Designing a minibinder against bacterial ribosomal protein bS18

The target is the bacterial small ribosomal subunit protein bS18.

Target sequence: MQRRFRSRRKVCAFCQDPNKVIDYKDSQSLRRFISEKGKILPRRVTGSCAKHQREVTSAIKRARQIALLPYSAD

Starting binder sequence: SEEMDAIEEEAYDELEDLIENGESFETIRRAFRKFKKLLQKEMFDPLLDVFEDSYDLIFDANGDLIGMPPQ

Here is the predicted structure of the unmutated complex.
């Protein structure tokens, strides 16, 4: 009868490394947070805490606006 | 604040669990509406953006769920 605890236990990379910053101009680092289709990945996949997921989402949207990252394909 | 951060964490976790467990549309809609009331706008709006992209959800202008793909 044990519920499997879903993988929310992933450690947020931004919490672990103070030198790792969220920067919308650094599109290569943001690509780890979008799928091959350009969709923002859920926290279960990225392991980000809610605060950093929020910041990453904002950075991705800004990067899309200046054409550094794609909008969702297809 | 620490309380708002905790509520935001719970929102992502609960909403992801409800969707991935195949809960009903109305259950998921009520959960989004619950967190719309509990979270600051600056926290809730980016949350909707994530769930729109990640799960193909559709929200109206008020931030209420109006569509989702079949489970």
């Amino acid at each position: 009868m044990q519920r499997r605890f879903r993988s929310r236990r992933k450690v947020c990379a931004f919490c672990q490394d103070p030198n790792k910053v969220i920067d919308y101009k650094d599109s290569q680092s943001l690509r780890r947070f979008i799928s091959e289709k350009g969709k923002i990945l859920p926290r279960r996949v990225t392991g980000s805490c809610a605060k950093h997921q929020r910041e990453v989402t904002s950075a991705i949207k800004r990067a899309r606006q200046i054409a550094l990252l794609p909008y969702s394909a297809d | 604040s620490e309380e708002m951060d905790a509520i935001e964490e719970e929102a992502y976790d609960e909403l992801e669990d409800l969707i991935e467990n195949g809960e009903s549309f109305e259950t998921i809609r009520r959960a989004f509406r619950k967190f719309k009331k509990l979270l600051q706008k600056e926290m809730f709006d980016p949350l909707l953006d994530v769930f729109e992209d990640s799960y193909d959800l559709i929200f109206d202008a008020n931030g209420d769920l109006i569509g989702m793909p079949p489970q």

Every structure and every effect on binding described here is a computed prediction, and none has been measured.

Would one expect E8D, in the binder's first helix, to weaken binding? No, comparable binding is predicted, and the starting sequence remains the working design. E8 rests against target A50 and R54 and forms a salt bridge with R54. The shorter aspartate gives up that packing, and some elsewhere, but keeps the bridge, which suggests that charge matters more than reach here.

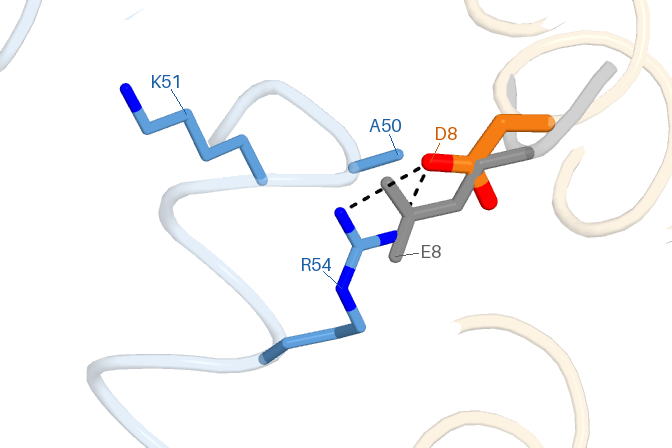
E8D beside target A50, K51 and R54, with the old side chain gray, the new one orange and target residues blue. Throughout, dashed lines are the polar contacts of just the one model drawn; the discussion ignores those that don't recur across predictions.

Could we order E9I with D53W without worrying about losing binding? No, predicted binding falls sharply. Binder E9, in the first helix, pairs with target R43 and hydrogen-bonds to the backbone of A50. Binder D53, in the third, pairs with target R64 and bonds to the backbone of I40. Both acids become hydrophobic, a plausible cost, but the variant cannot be reliably placed and neither mutation can be blamed alone.

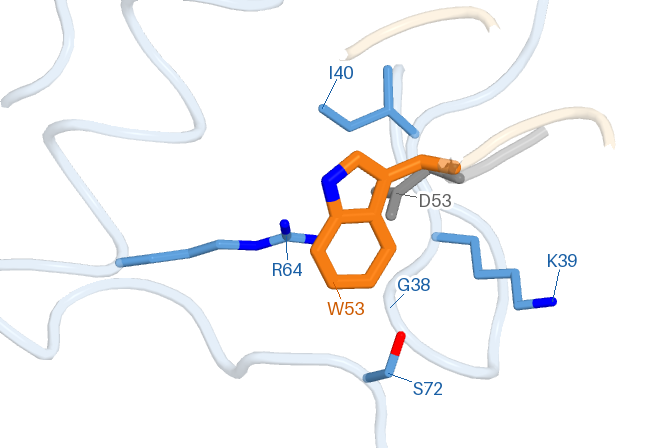
D53W near target K39, I40 and R64.

Is E8W with E9Y an upgrade? No, it is a predicted downgrade. Bulky aromatic rings replace the acids that pair with target R54 and R43. Losing those attractions may explain the result, though the new binding geometry is uncertain.

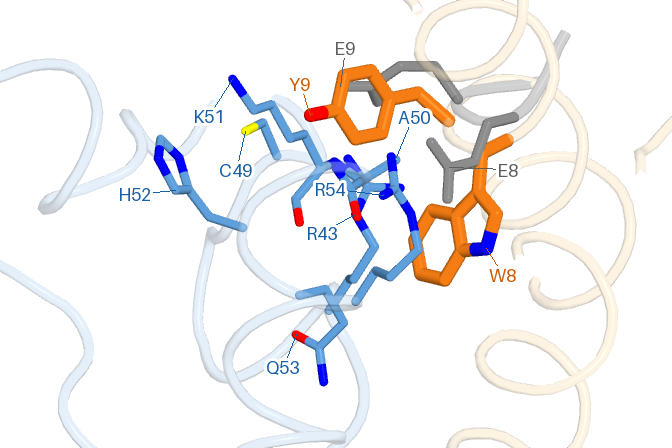
E8W and E9Y laid onto the earlier design's pose, near target R43, A50 and R54.

Is the binder worse after D53E? No, it is predicted to bind better, and this becomes the working design. Like aspartate, glutamate lies against target K39 and I40, bonds to the I40 backbone and pairs with R64. The unchanged contacts do not explain the gain, although the extra methylene may let the acid reach its partners more comfortably.

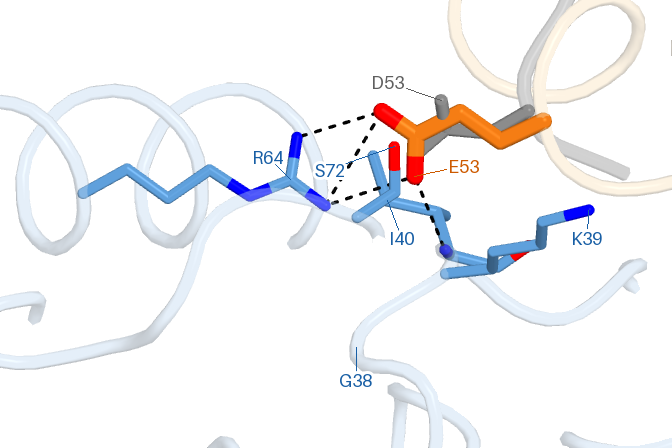
D53E near target K39, I40 and R64.

Would one expect the E16N variant to bind less well? Yes, predicted binding is weaker. In the working design this first-helix glutamate only grazes target P42, R43 and R44, and asparagine still brushes P42 and R44. Such faint contacts explain little, but removing a negative charge near two arginines may cost longer-range attraction.

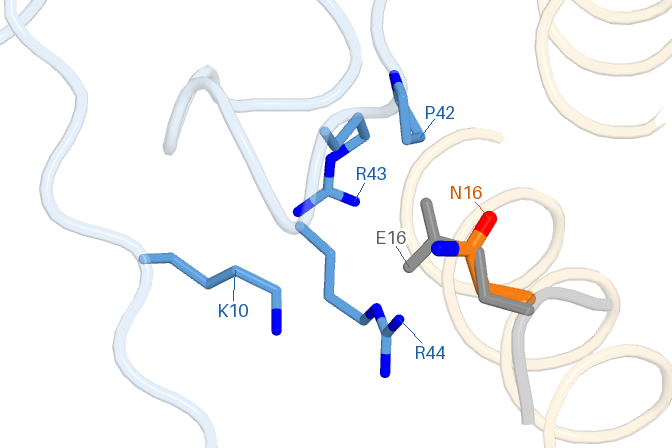
E16N near target P42, R43 and R44.

Can we make E53T without sacrificing binding? No, binding is predicted to drop. Threonine still touches target I40, but loses the backbone hydrogen bond, the contact with K39 and the salt bridge to R64. A short, neutral side chain seems unable to do the glutamate's several jobs.

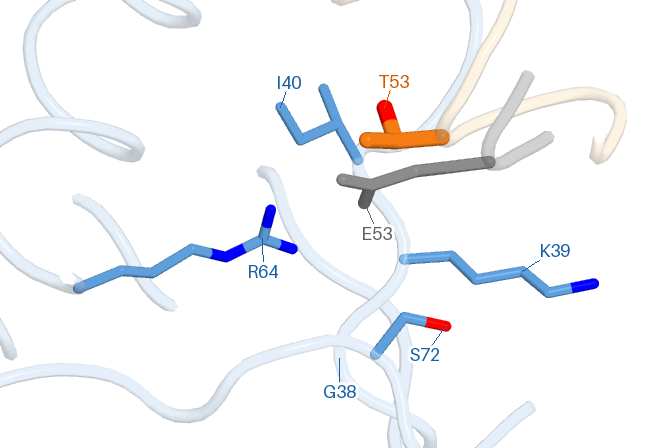
E53T near target K39, I40 and R64.

Does E53K with Y55Q improve on the working design? No, it is a large predicted downgrade, with no dependable placement on the target. Lysine puts a positive charge where glutamate pairs with target R64, while glutamine replaces a third-helix ring that only skims target P42 and R44. Repulsion is a reasonable suspect, but this trial does not separate the mutations.

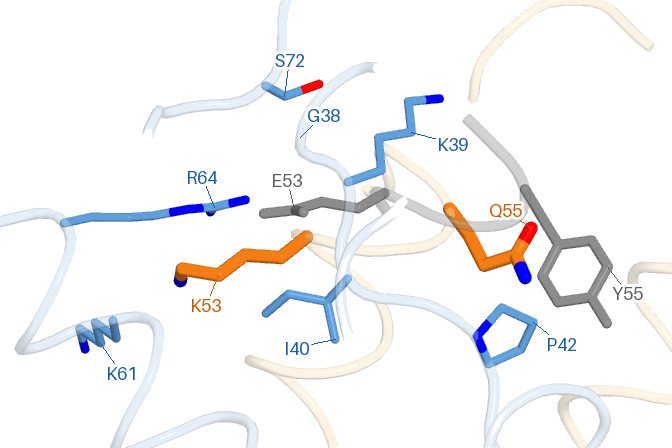
E53K and Y55Q near target K39, I40, P42 and R64.

Does the binder fare worse with M43R and P46T, both in the third helix? No, modelled binding improves, and both join the working design. Threonine keeps the proline's contacts with target R54 and T57. The new arginine leans on target R54 as methionine does, despite their like charges. Elsewhere, binder E16 gains a salt bridge to target R43, and binder D49 loses its packing against target K61. Replacing proline may steady the helix, but neither mutation can take sole credit.

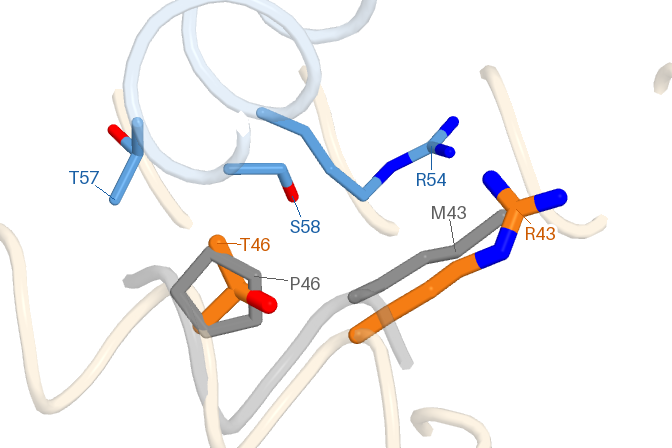
M43R and P46T near target R54, T57 and S58.

Should we expect V50Y to bind less well? No, far better binding is predicted, and the mutation is carried forward. Valine, in the third helix, touches target Q53 and T57. Tyrosine leaves T57, spreads across I40, P42, R43 and Q53, and hydrogen-bonds to the target's R43 backbone. A broad ring with a polar tip appears to suit this patch, covering surface that valine cannot reach.

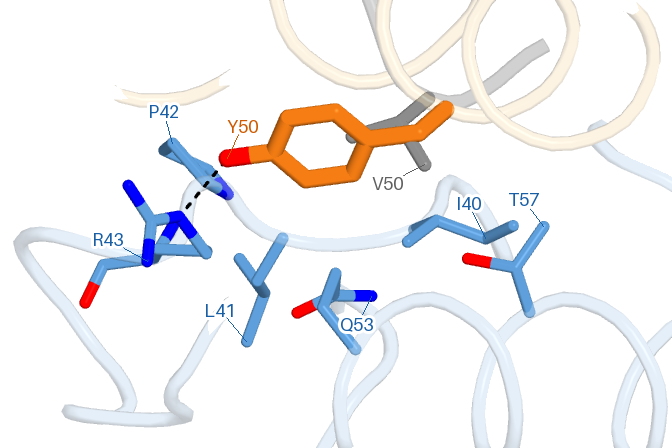
V50Y among target I40, P42, R43, Q53 and T57.

Could we order Y12D and count on keeping binding? No, predicted binding drops steeply. This first-helix tyrosine lies against target R43, A50 and Q53, and with aspartate no trustworthy arrangement emerges. Even on a target this basic, an extra acid seems a poor substitute for the ring.

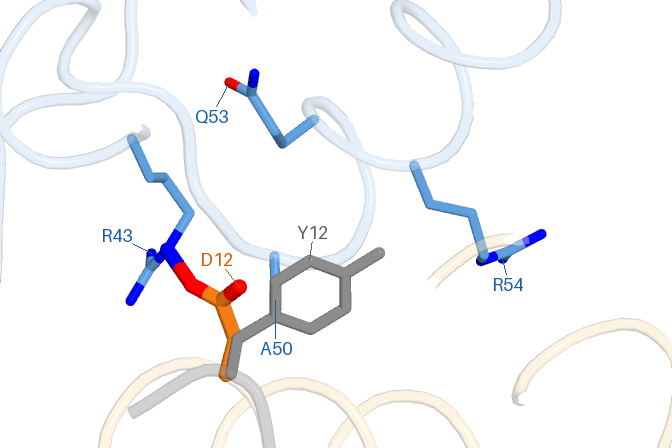
Y12D near target R43, A50 and Q53.

Is E53L a step up? No, it is a large step down in predicted binding. Leucine touches target I40 and K61, and its main chain bonds to that of I40, but the R64 salt bridge disappears. Binder S54 also loses its hydrogen bonds to the target backbone at I40 and L41. Hydrophobic contact apparently cannot replace this polar network.

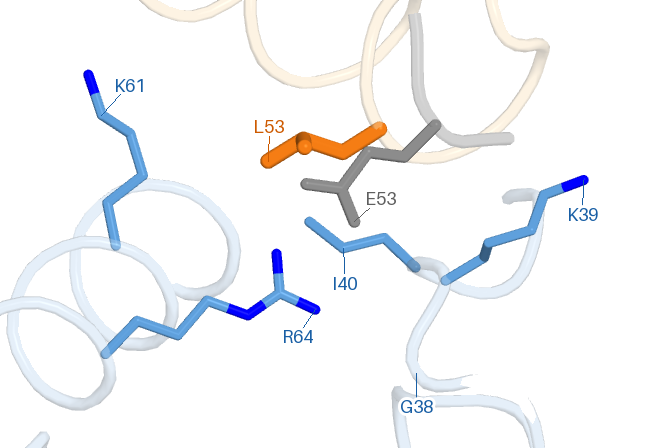
E53L near target I40, K61 and R64.

Is the present working design any worse with E8D? No, it is predicted to bind about the same, so E8 stays. Aspartate again keeps the salt bridge to target R54 while giving up the packing. Binder Y12 also slips from target R43 and Q53, a reminder that a lost contact need not change the outcome.

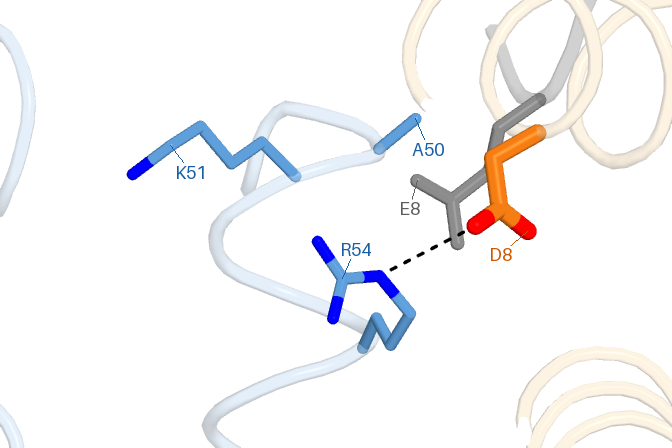
E8D near target A50, K51 and R54.

Would one anticipate a loss from D49E? No, similar binding is expected, and D49 is retained. Either acid at this third-helix position rests against target K61 and forms a salt bridge with it, so length seems to matter little.

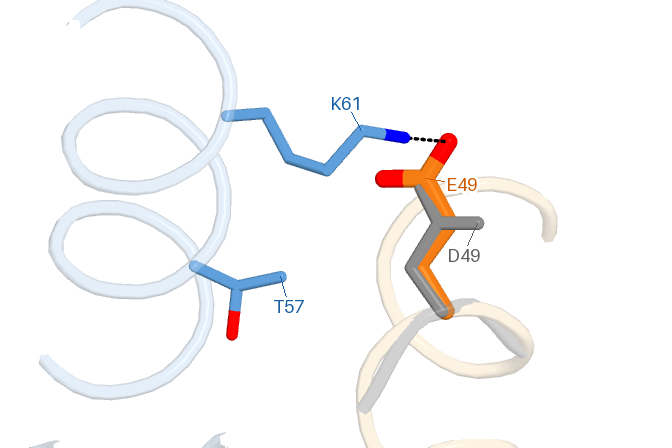
D49E near target T57 and K61.

Can we combine Y50L and E53D without losing binding? No, computed binding is far weaker. Leucine keeps contact with target I40 and Q53 but loses P42, R43 and the backbone hydrogen bond. Aspartate keeps its links to target I40 and R64 but no longer touches K39. Both mutations undo earlier gains, so both may contribute.

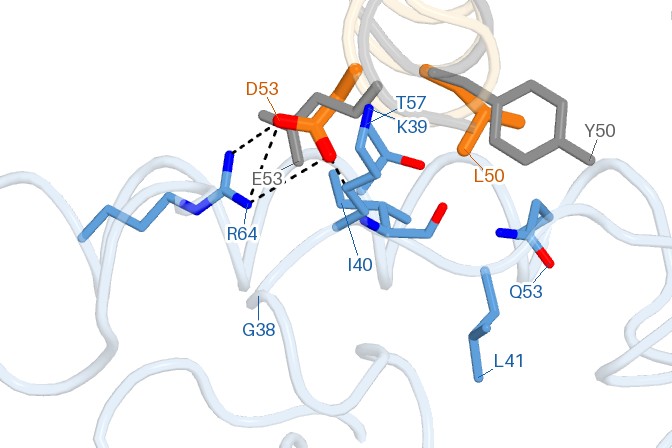
Y50L and E53D near target K39, I40, Q53 and R64.

Is Y12I with E20Q an upgrade? No, it is a large predicted downgrade. Isoleucine keeps target R43 and A50 but trades Q53 for R54. Farther along the first helix, glutamine gives up the salt bridge to target R44. Target R54 also changes partners, losing interactions with binder E8, R43 and T46 and gaining them with binder D5 and E9. The missing ring, the missing charge or both could be responsible.

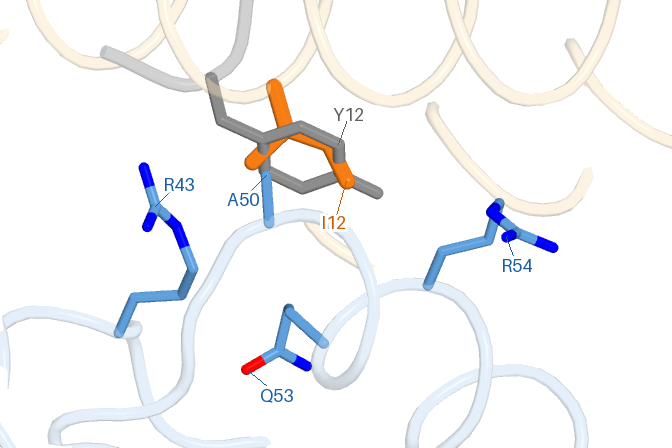
Y12I near target R43, A50, Q53 and R54.

Is the binder worse after L47M? No, predicted binding is about the same, and L47 stays. Neither side chain at this third-helix position makes lasting contact with the target, which fits the indifference to a conservative swap.

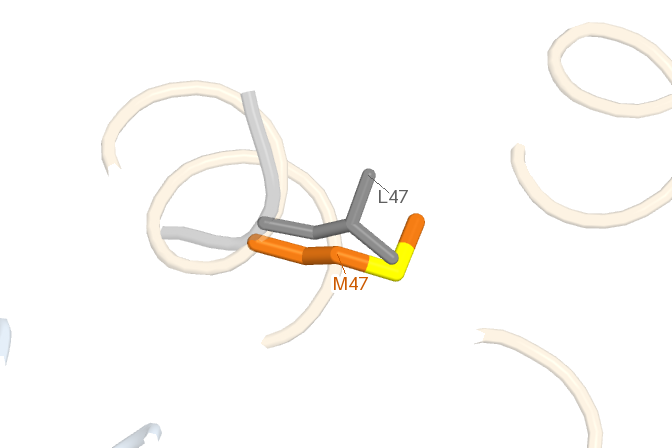
L47M, with no target residue close enough to be drawn.

The best design overall carries M43R, P46T, V50Y and D53E, and is predicted to bind far better than the start, with a confidently modelled interface.

Final binder sequence: SEEMDAIEEEAYDELEDLIENGESFETIRRAFRKFKKLLQKERFDTLLDYFEESYDLIFDANGDLIGMPPQ

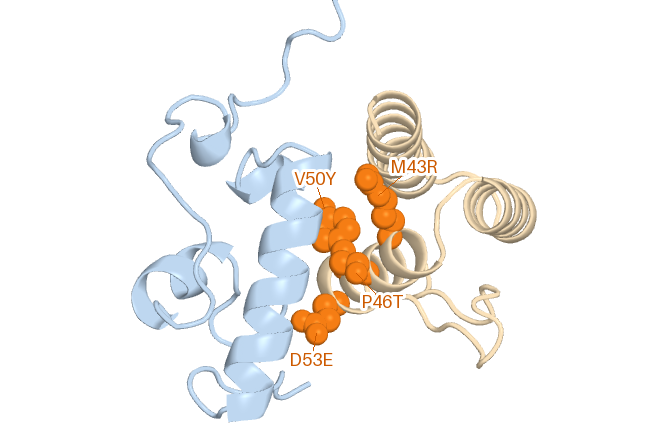
The final complex, with the target pale blue, the binder pale orange and side chains that differ from the start as orange spheres.

What, then, does this target want? The predictions favor an acidic face surrounding two tyrosines. Binder Y50 gives the clearest gain, covering the target's I40 to R43 stretch and bonding to its backbone, while binder Y12 lies against target R43, A50 and Q53. Binder position 53 favors an acid, glutamate over aspartate, to link target R64 and the I40 backbone, with binder S54 adding hydrogen bonds alongside.

Around these, binder E9, D13, E16 and E20 meet target R9, R43 and R44, and binder D56 meets target K39. Either acid serves at binder positions 8 and 49, opposite target R54 and K61, and binder R43 and T46 are favored as a pair. The predictions argue against shrinking either tyrosine, neutralizing position 16, putting a neutral or positive side chain at position 53, or trading salt-bridging acids for hydrophobic bulk.